# Side-chain chemistry at a nanobody interface with a STAS/SEC14 protein

The surface covered by the binder was a patch of strands and neighboring loops, where a few hydrophobic side chains lay among polar and acidic ones. It belonged to a STAS/SEC14 domain-containing protein from *Flammeovirga*, and the binder was a 113-residue nanobody. All structures and effects on binding came from a prediction model, not from measurement.

Target sequence: MNKIYTCNAAVIDVTDFPIVTMTCLSENPTHQDIIEFKALKEKVFDKFDTPFVVIDDSSNIKWISSSARAEYGRLLNEHDKRYQNLLRAYFIVAPNKLMKVILNTMNKIFKREIRQYVYDDIDMARSFAELDSEVIKSISNVS

Starting nanobody: DVQLVESGGGLVQPGGSLRLSCAASESISRFPFMAWYRQGPGEQRELVAVILSNGRLAYADSVKGRFTISRDNAKNMVYLLMSNLRPEDTAVYYCNRNSRGPWGQGTQVTVSS

Structure prediction before any mutation:
Amino acid sequence: MNKIYTCNAAVIDVTDFPIVTMTCLSENPTHQDIIEFKALKEKVFDKFDTPFVVIDDSSNIKWISSSARAEYGRLLNEHDKRYQNLLRAYFIVAPNKLMKVILNTMNKIFKREIRQYVYDDIDMARSFAELDSEVIKSISNVS
Amino acid sequence: DVQLVESGGGLVQPGGSLRLSCAASESISRFPFMAWYRQGPGEQRELVAVILSNGRLAYADSVKGRFTISRDNAKNMVYLLMSNLRPEDTAVYYCNRNSRGPWGQGTQVTVSS
């Protein structure tokens, strides 16, 4: 079974499900990179049928153009609605101030249906994602 | 800016093996990944292999089972071991931490009888 999926713009690693890790492969993702990422994310995420959390490693990103920001915002709005029943939270790695400003701006424009938490490094994001994933496992045993 | 220098390419017969090297000018352990890309004649540059910061590996379908990416953080080196090479593997190979460049000179691999 394939546990790690790639396109030119991203890697999605499901080895540690219910913790899913996404890694951006570009320092300055383009509009086309966002389109490719959207397709990969849907291919992988649409297969899930139990609750999960996402680590979004954006630490490689230094800049995003206005058109790529707009496309990414539309992606987030669409995917919040699409996955809100199973995707419990994003744990986002965004160590630079520019990415934090971009994320804050997007959050003001769109009502976010899925919780997001921002960290300076991957180890912190993983630690909190692991805590949330243990709660998910506990809840799923009650139904 | 990190400087990346590729080497180890050459002419090889089908079925042969090569080991590509990528020397980085600064620590690679801080990057979320390192990757190899290739661009064949008249083709777009494509992802070949990725090594993530946690050590996990991903490969394009066309090279799975034949290529192995690895790294040595102490030496700031990334490697691509290529085995069972085919004519369609002929390309300039690049390493990078950014799928959008900038790109080095690359190293030419030519698989021909």

Numbering runs sequentially along each chain, without an antibody scheme. Each candidate carried one mutation in the binder and was compared with the reference, the best design up to that point.

## 1. Leu52 to Phe

Leu52, in CDR2, rested against the target's Val11. Replacing it with Phe was predicted to be neutral, and the starting design remained the reference.

The ring kept that contact and reached target Thr23, while binder Val50 lost target Val11, and binder Arg56 and Ala58 lost target Ile4. Gains and losses may have canceled.

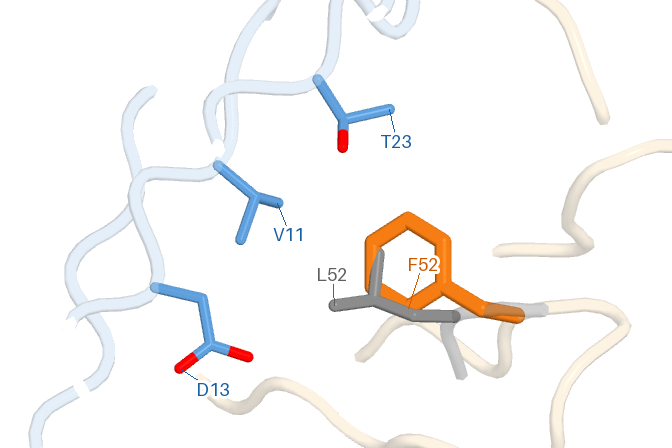
Leu52 to Phe near target Val11, Asp13 and Thr23, with the old side chain in gray, the new one in orange and target residues in blue. Here and below, any dashes link polar atoms that lie close in one sampled model; the text follows the consensus of the predictions, so the two can differ.

## 2. Leu52 to Arg

The same leucine, with its contact to target Val11, was next changed to Arg. This candidate came out far behind in the prediction.

No reliable binding arrangement emerged. Since Phe had been tolerated, the hydrophobic spot probably accepted extra bulk more readily than a charge.

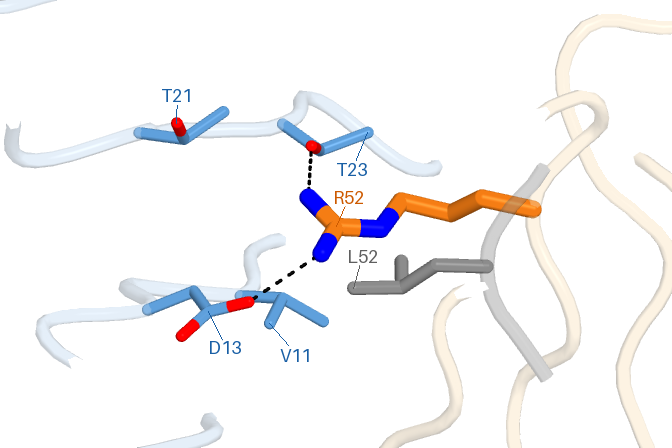
Leu52 to Arg, with target Val11, Asp13, Thr21 and Thr23.

## 3. Asn98 to Asp

Asn98 of CDR3 lay against target Glu27 and hydrogen-bonded to both its side chain and its backbone. Mutation to Asp was predicted to destabilize the complex.

The binder could not be placed with confidence. Asp has nearly the shape of Asn, but it lacks the amide donor and would plausibly repel the glutamate.

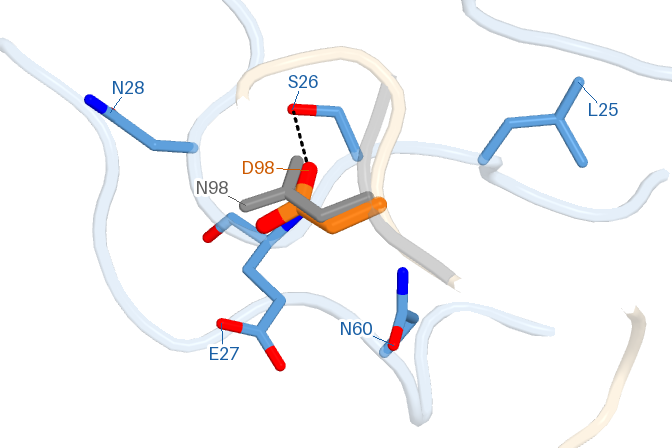
Asn98 to Asp beside the target's Leu25 to Asn28 stretch and Asn60.

## 4. Arg56 to Gln

In CDR2, Arg56 formed salt bridges with target Asp13 and Asp16 while lying across Ile4 and Thr15. Gln in its place was predicted to be strongly deleterious.

The model settled on no dependable pose. A shorter, neutral amide presumably could not replace a positive charge next to the aspartates.

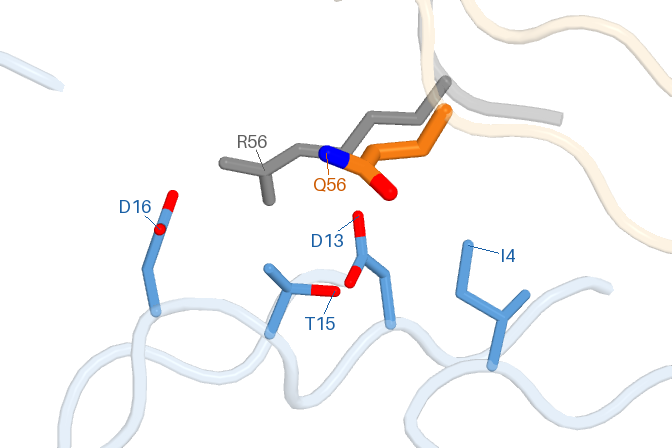
Arg56 to Gln among target Ile4, Asp13, Thr15 and Asp16.

## 5. Pro32 to Tyr

Pro32, in CDR1, leaned on target Asn60. With Tyr there, the candidate came out behind in the prediction.

Its docking was too uncertain to read contacts from. The large ring may have fitted poorly, although this was only a conjecture.

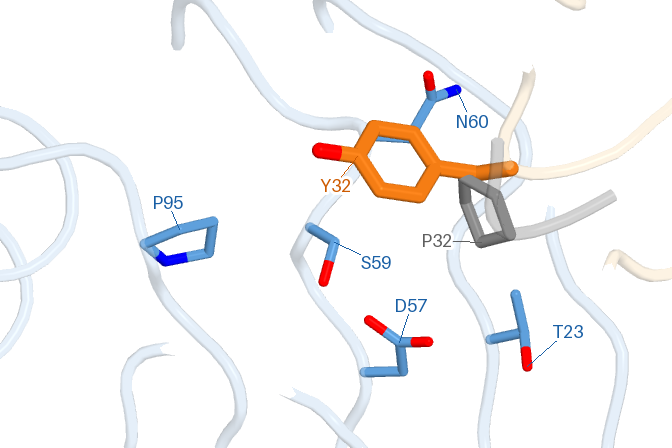
Pro32 to Tyr, with target Thr23, Asp57, Ser59, Asn60 and Pro95.

## 6. Arg100 to Asn

Arg100 of CDR3 packed against target Asn28 and Thr30 and made a salt bridge with Asp33. Changing it to Asn was predicted to stabilize the complex, and this candidate became the reference.

Asn100 hydrogen-bonded to target Ser26, Asp33 and the backbone of Asn28. A compact amide, able both to donate and to accept, apparently suited this polar loop better than a long, flexible cation did.

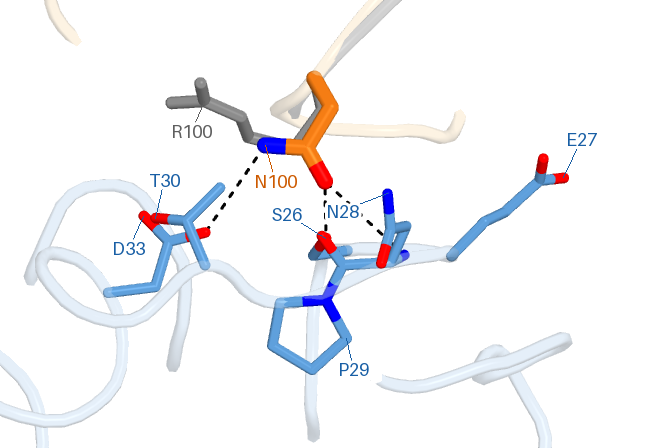
Arg100 to Asn along the target's Ser26 to Thr30 loop and Asp33.

## 7. Pro32 to Asn

In the new reference, Pro32 only grazed target Ser59 and Asn60. Its mutation to Asn came out ahead in the prediction and was carried forward together with Asn100.

Asn32 formed a hydrogen bond to target Asp57. Either that bond or the removal of proline's backbone constraint could have helped, and this candidate alone could not separate them.

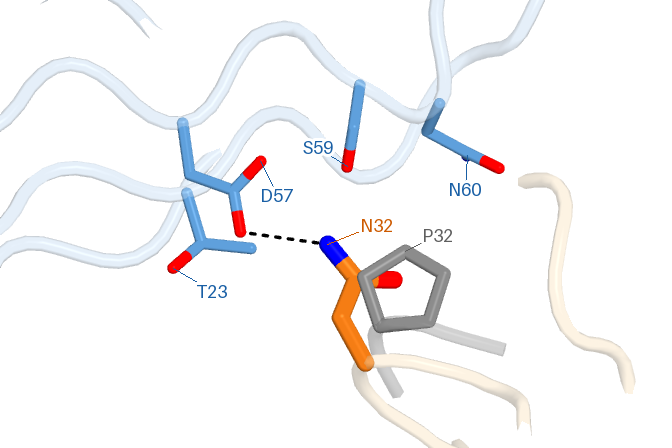
Pro32 to Asn near target Thr23, Asp57, Ser59 and Asn60.

## 8. Ser99 to Met

Ser99, in CDR3, touched target Leu25, and their backbones shared a hydrogen bond. Met at this position was predicted to destabilize the complex severely.

It retained the backbone bond and pressed against target Asn8, Ala9, Ser26 and Asp33, but binder Arg97 lost its hydrogen bonds to target Asn60. A long hydrophobic chain in this largely polar pocket probably left polar groups unsatisfied and shifted the loop.

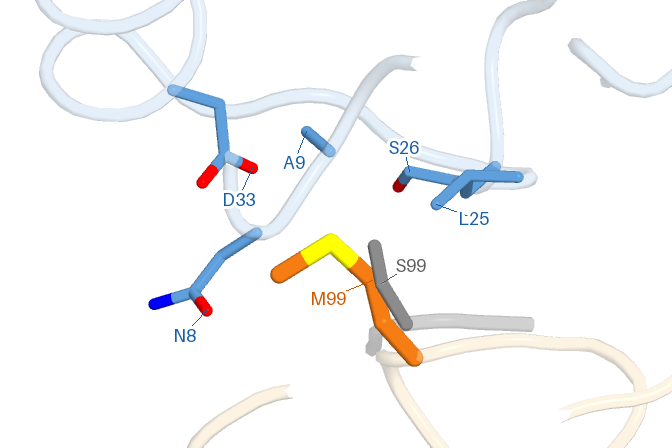
Ser99 to Met, with target Asn8, Ala9, Leu25, Ser26 and Asp33.

## 9. Asn98 to His

Asn98, which bonded to the side chain and backbone of target Glu27, was now replaced by His. The prediction put this candidate far behind.

His98 kept the side-chain bond but not the backbone one. Binder Arg97 also lost its bonds to target Asn60, and binder Asn100 its bond to target Ser26. Together with the Asp result, this suggested that the site needed both the size and the donor pattern of Asn.

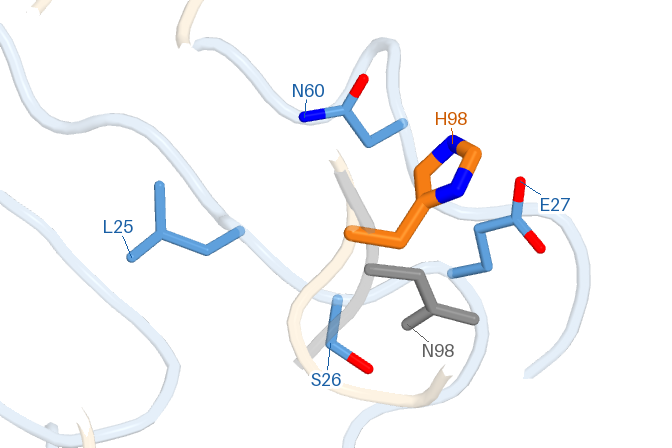
Asn98 to His beside target Leu25, Ser26, Glu27 and Asn60.

## 10. Phe33 to Val

Phe33 of CDR1 packed against target Leu25. Shrinking it to Val was predicted to be highly deleterious.

Val33 still reached the leucine, yet binder Val50 lost target Val11, and binder Arg56 and Ala58 lost target Ile4. Those same losses had accompanied the neutral Phe52 mutation, so they could not alone explain the outcome. The aromatic ring may have filled space that Val could not.

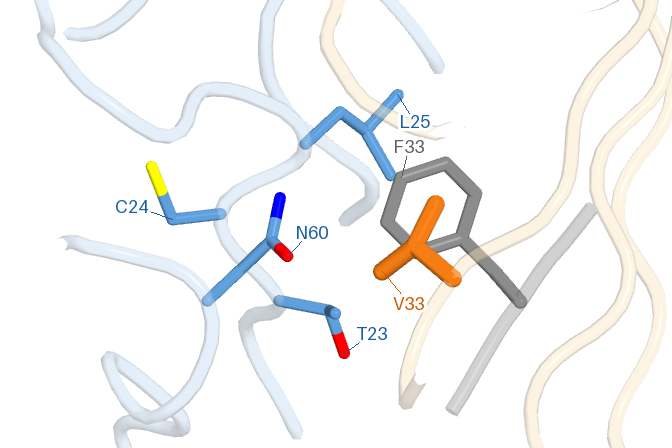
Phe33 to Val, with target Thr23, Cys24, Leu25 and Asn60.

## 11. Arg56 to Met

Arg56 combined packing on target Ile4 and Thr15 with salt bridges to Asp13 and Asp16. When it became Met, the complex was predicted to be greatly destabilized.

Met56 preserved the packing but made no salt bridges. This pointed to the charged tip as the part of arginine that mattered most here.

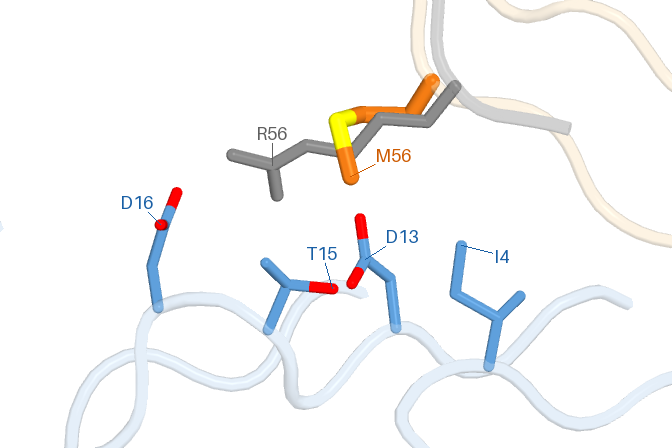
Arg56 to Met near target Ile4, Asp13, Thr15 and Asp16.

## 12. Arg97 to Trp

Arg97, in CDR3, made a salt bridge with target Glu27 and bonded to target Asn60 through its side chain and backbone. The Trp mutation was predicted to be deleterious.

Trp97 offered Glu27 a hydrogen bond in place of the ion pair and no longer bonded to Asn60. A rigid, neutral ring seemed unable to link those target loops as arginine had.

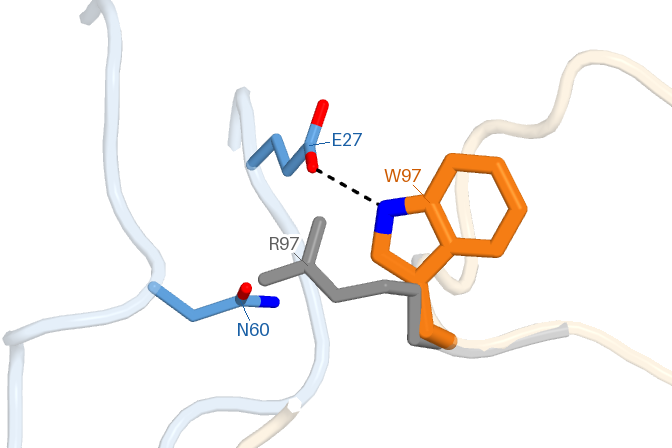
Arg97 to Trp, with target Glu27 and Asn60.

## 13. Arg56 to Glu

Mutating Arg56 to Glu reversed the charge that had paired with target Asp13 and Asp16. This candidate fell well behind in the prediction, by a large margin.

Glu56 made only glancing contact with target Ile4 and Asp13. The salt bridges were gone, and repulsion from the aspartates probably added to the cost.

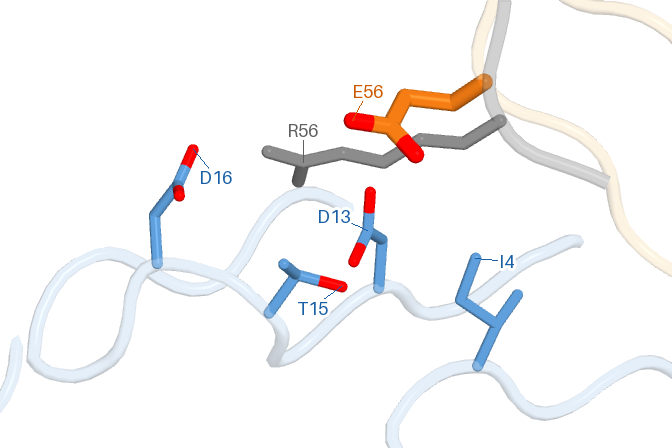
Arg56 to Glu, with target Ile4, Asp13, Thr15 and Asp16.

## 14. Asn32 to Gly

Asn32, hydrogen-bonded to target Asp57, was changed to Gly. The effect was predicted to be neutral, so the reference kept Asn.

Gly32 had no consistent contact with the target, which made the Asp57 bond look dispensable. The earlier gain may instead have come from replacing proline with a small residue, an advantage that bulky Tyr did not share.

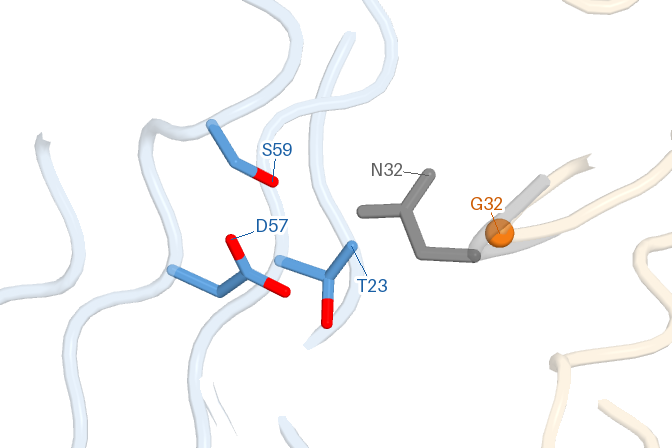
Asn32 to Gly near target Thr23, Asp57 and Ser59.

## 15. Arg97 to Gly

Arg97, the link between target Glu27 and Asn60, was reduced to Gly. In the prediction, this candidate came out behind.

Gly97 merely brushed target Leu25 and Asn60, and binder Leu47 and Val50 slipped off target Leu25 and Val11, respectively. With both Trp and Gly faring worse, the likely requirement was arginine's reach and charge.

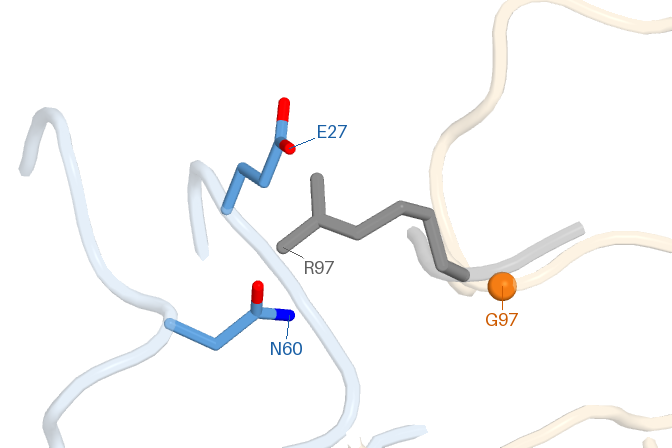
Arg97 to Gly, with target Glu27 and Asn60.

## 16. Ser99 to Gly

Ser99, which packed on target Leu25 and bonded to its backbone, was trimmed to Gly. This mutation was predicted to destabilize the complex strongly.

The backbone bond survived, but the packing did not, and binder Arg97 lost its bonds to both target Glu27 and Asn60. A side chain here probably helped hold CDR3 in position, whereas glycine left it looser.

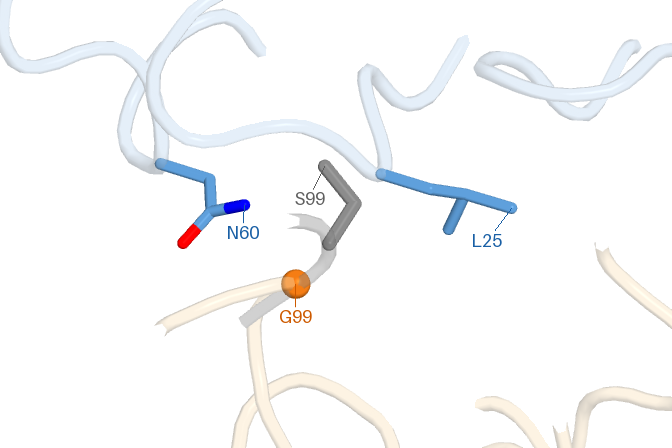
Ser99 to Gly near target Leu25 and Asn60, with the old binder laid onto the new pose.

## 17. Arg56 to Ile

Ile was next substituted for Arg56, the partner of target Ile4, Thr15, Asp13 and Asp16. It was predicted to be deleterious, though less so than Gln, Met or Glu.

Ile56 scarcely reached target Ile4 and Asp13. Like the other replacements it lacked the positive charge, the probable cause of the loss. The contacts did not explain the milder penalty.

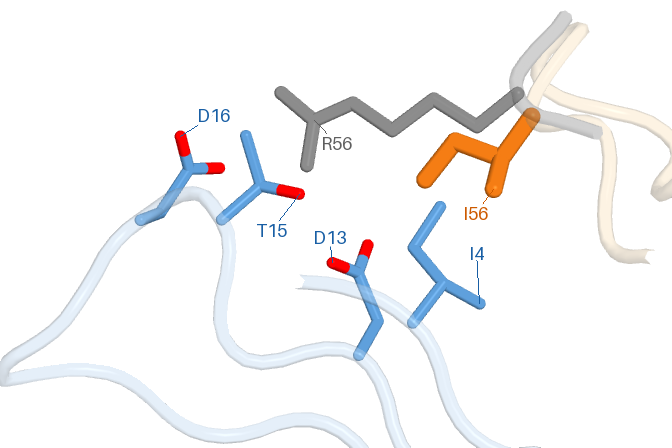
Arg56 to Ile among target Ile4, Asp13, Thr15 and Asp16.

## 18. Ser99 to Asn

Ser99, still packed against target Leu25 and bonded to its backbone, was mutated to Asn. The change was predicted to be beneficial and gave a new reference.

Asn99 kept those interactions, added hydrogen bonds to target Ser26, Asp33 and the backbone of Asn8, and packed against Asn8 and Ser26. Binder Asn100 gave up its own bond to Ser26. The amide apparently filled the pocket that Gly left empty while satisfying polar groups that Met could not.

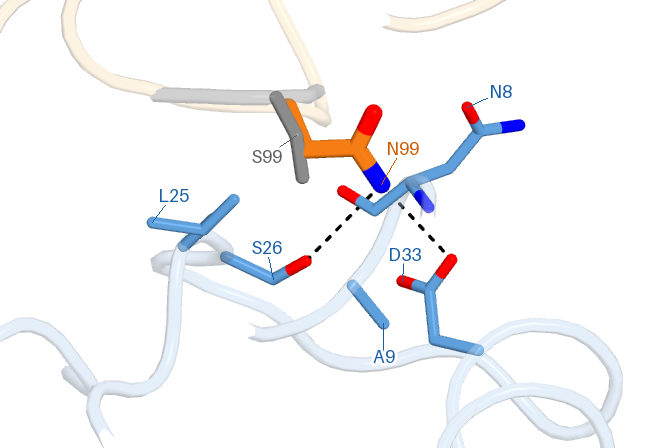
Ser99 to Asn, with target Asn8, Ala9, Leu25, Ser26 and Asp33.

## What this target asked of a binder

The best design carried Pro32 to Asn, Ser99 to Asn and Arg100 to Asn. It came out far ahead of the start in the prediction, and its interface was modelled with confidence.

Final nanobody: DVQLVESGGGLVQPGGSLRLSCAASESISRFNFMAWYRQGPGEQRELVAVILSNGRLAYADSVKGRFTISRDNAKNMVYLLMSNLRPEDTAVYYCNRNNNGPWGQGTQVTVSS

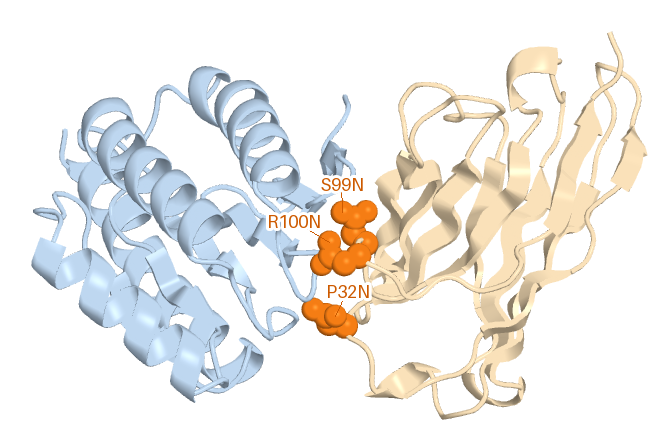
The whole final complex, with the target in pale blue, the binder in pale orange and side chains that differ from the start as orange spheres.

The predictions favored a hydrophobic center, with binder Phe33 on target Leu25 and a nonpolar residue, Leu or Phe, at binder position 52. Binder Leu47, Val50 and Ala58 also packed around target Thr6, Val11 and Leu25, but were never varied.

Around that center, they favored binder Arg56 against target Asp13 and Asp16, and binder Arg97 between target Glu27 and Asn60. At binder positions 98 to 100, compact asparagines were preferred, hydrogen-bonding to the target's Leu25 to Asn28 loop and Asp33. Binder position 32 did best with a small residue other than proline.

The changes to avoid, according to the predictions, were replacing Arg56 or Arg97, shrinking Phe33, placing acids opposite the target's acids, and putting Arg at 52, Tyr at 32, His at 98, or Met or Gly at 99.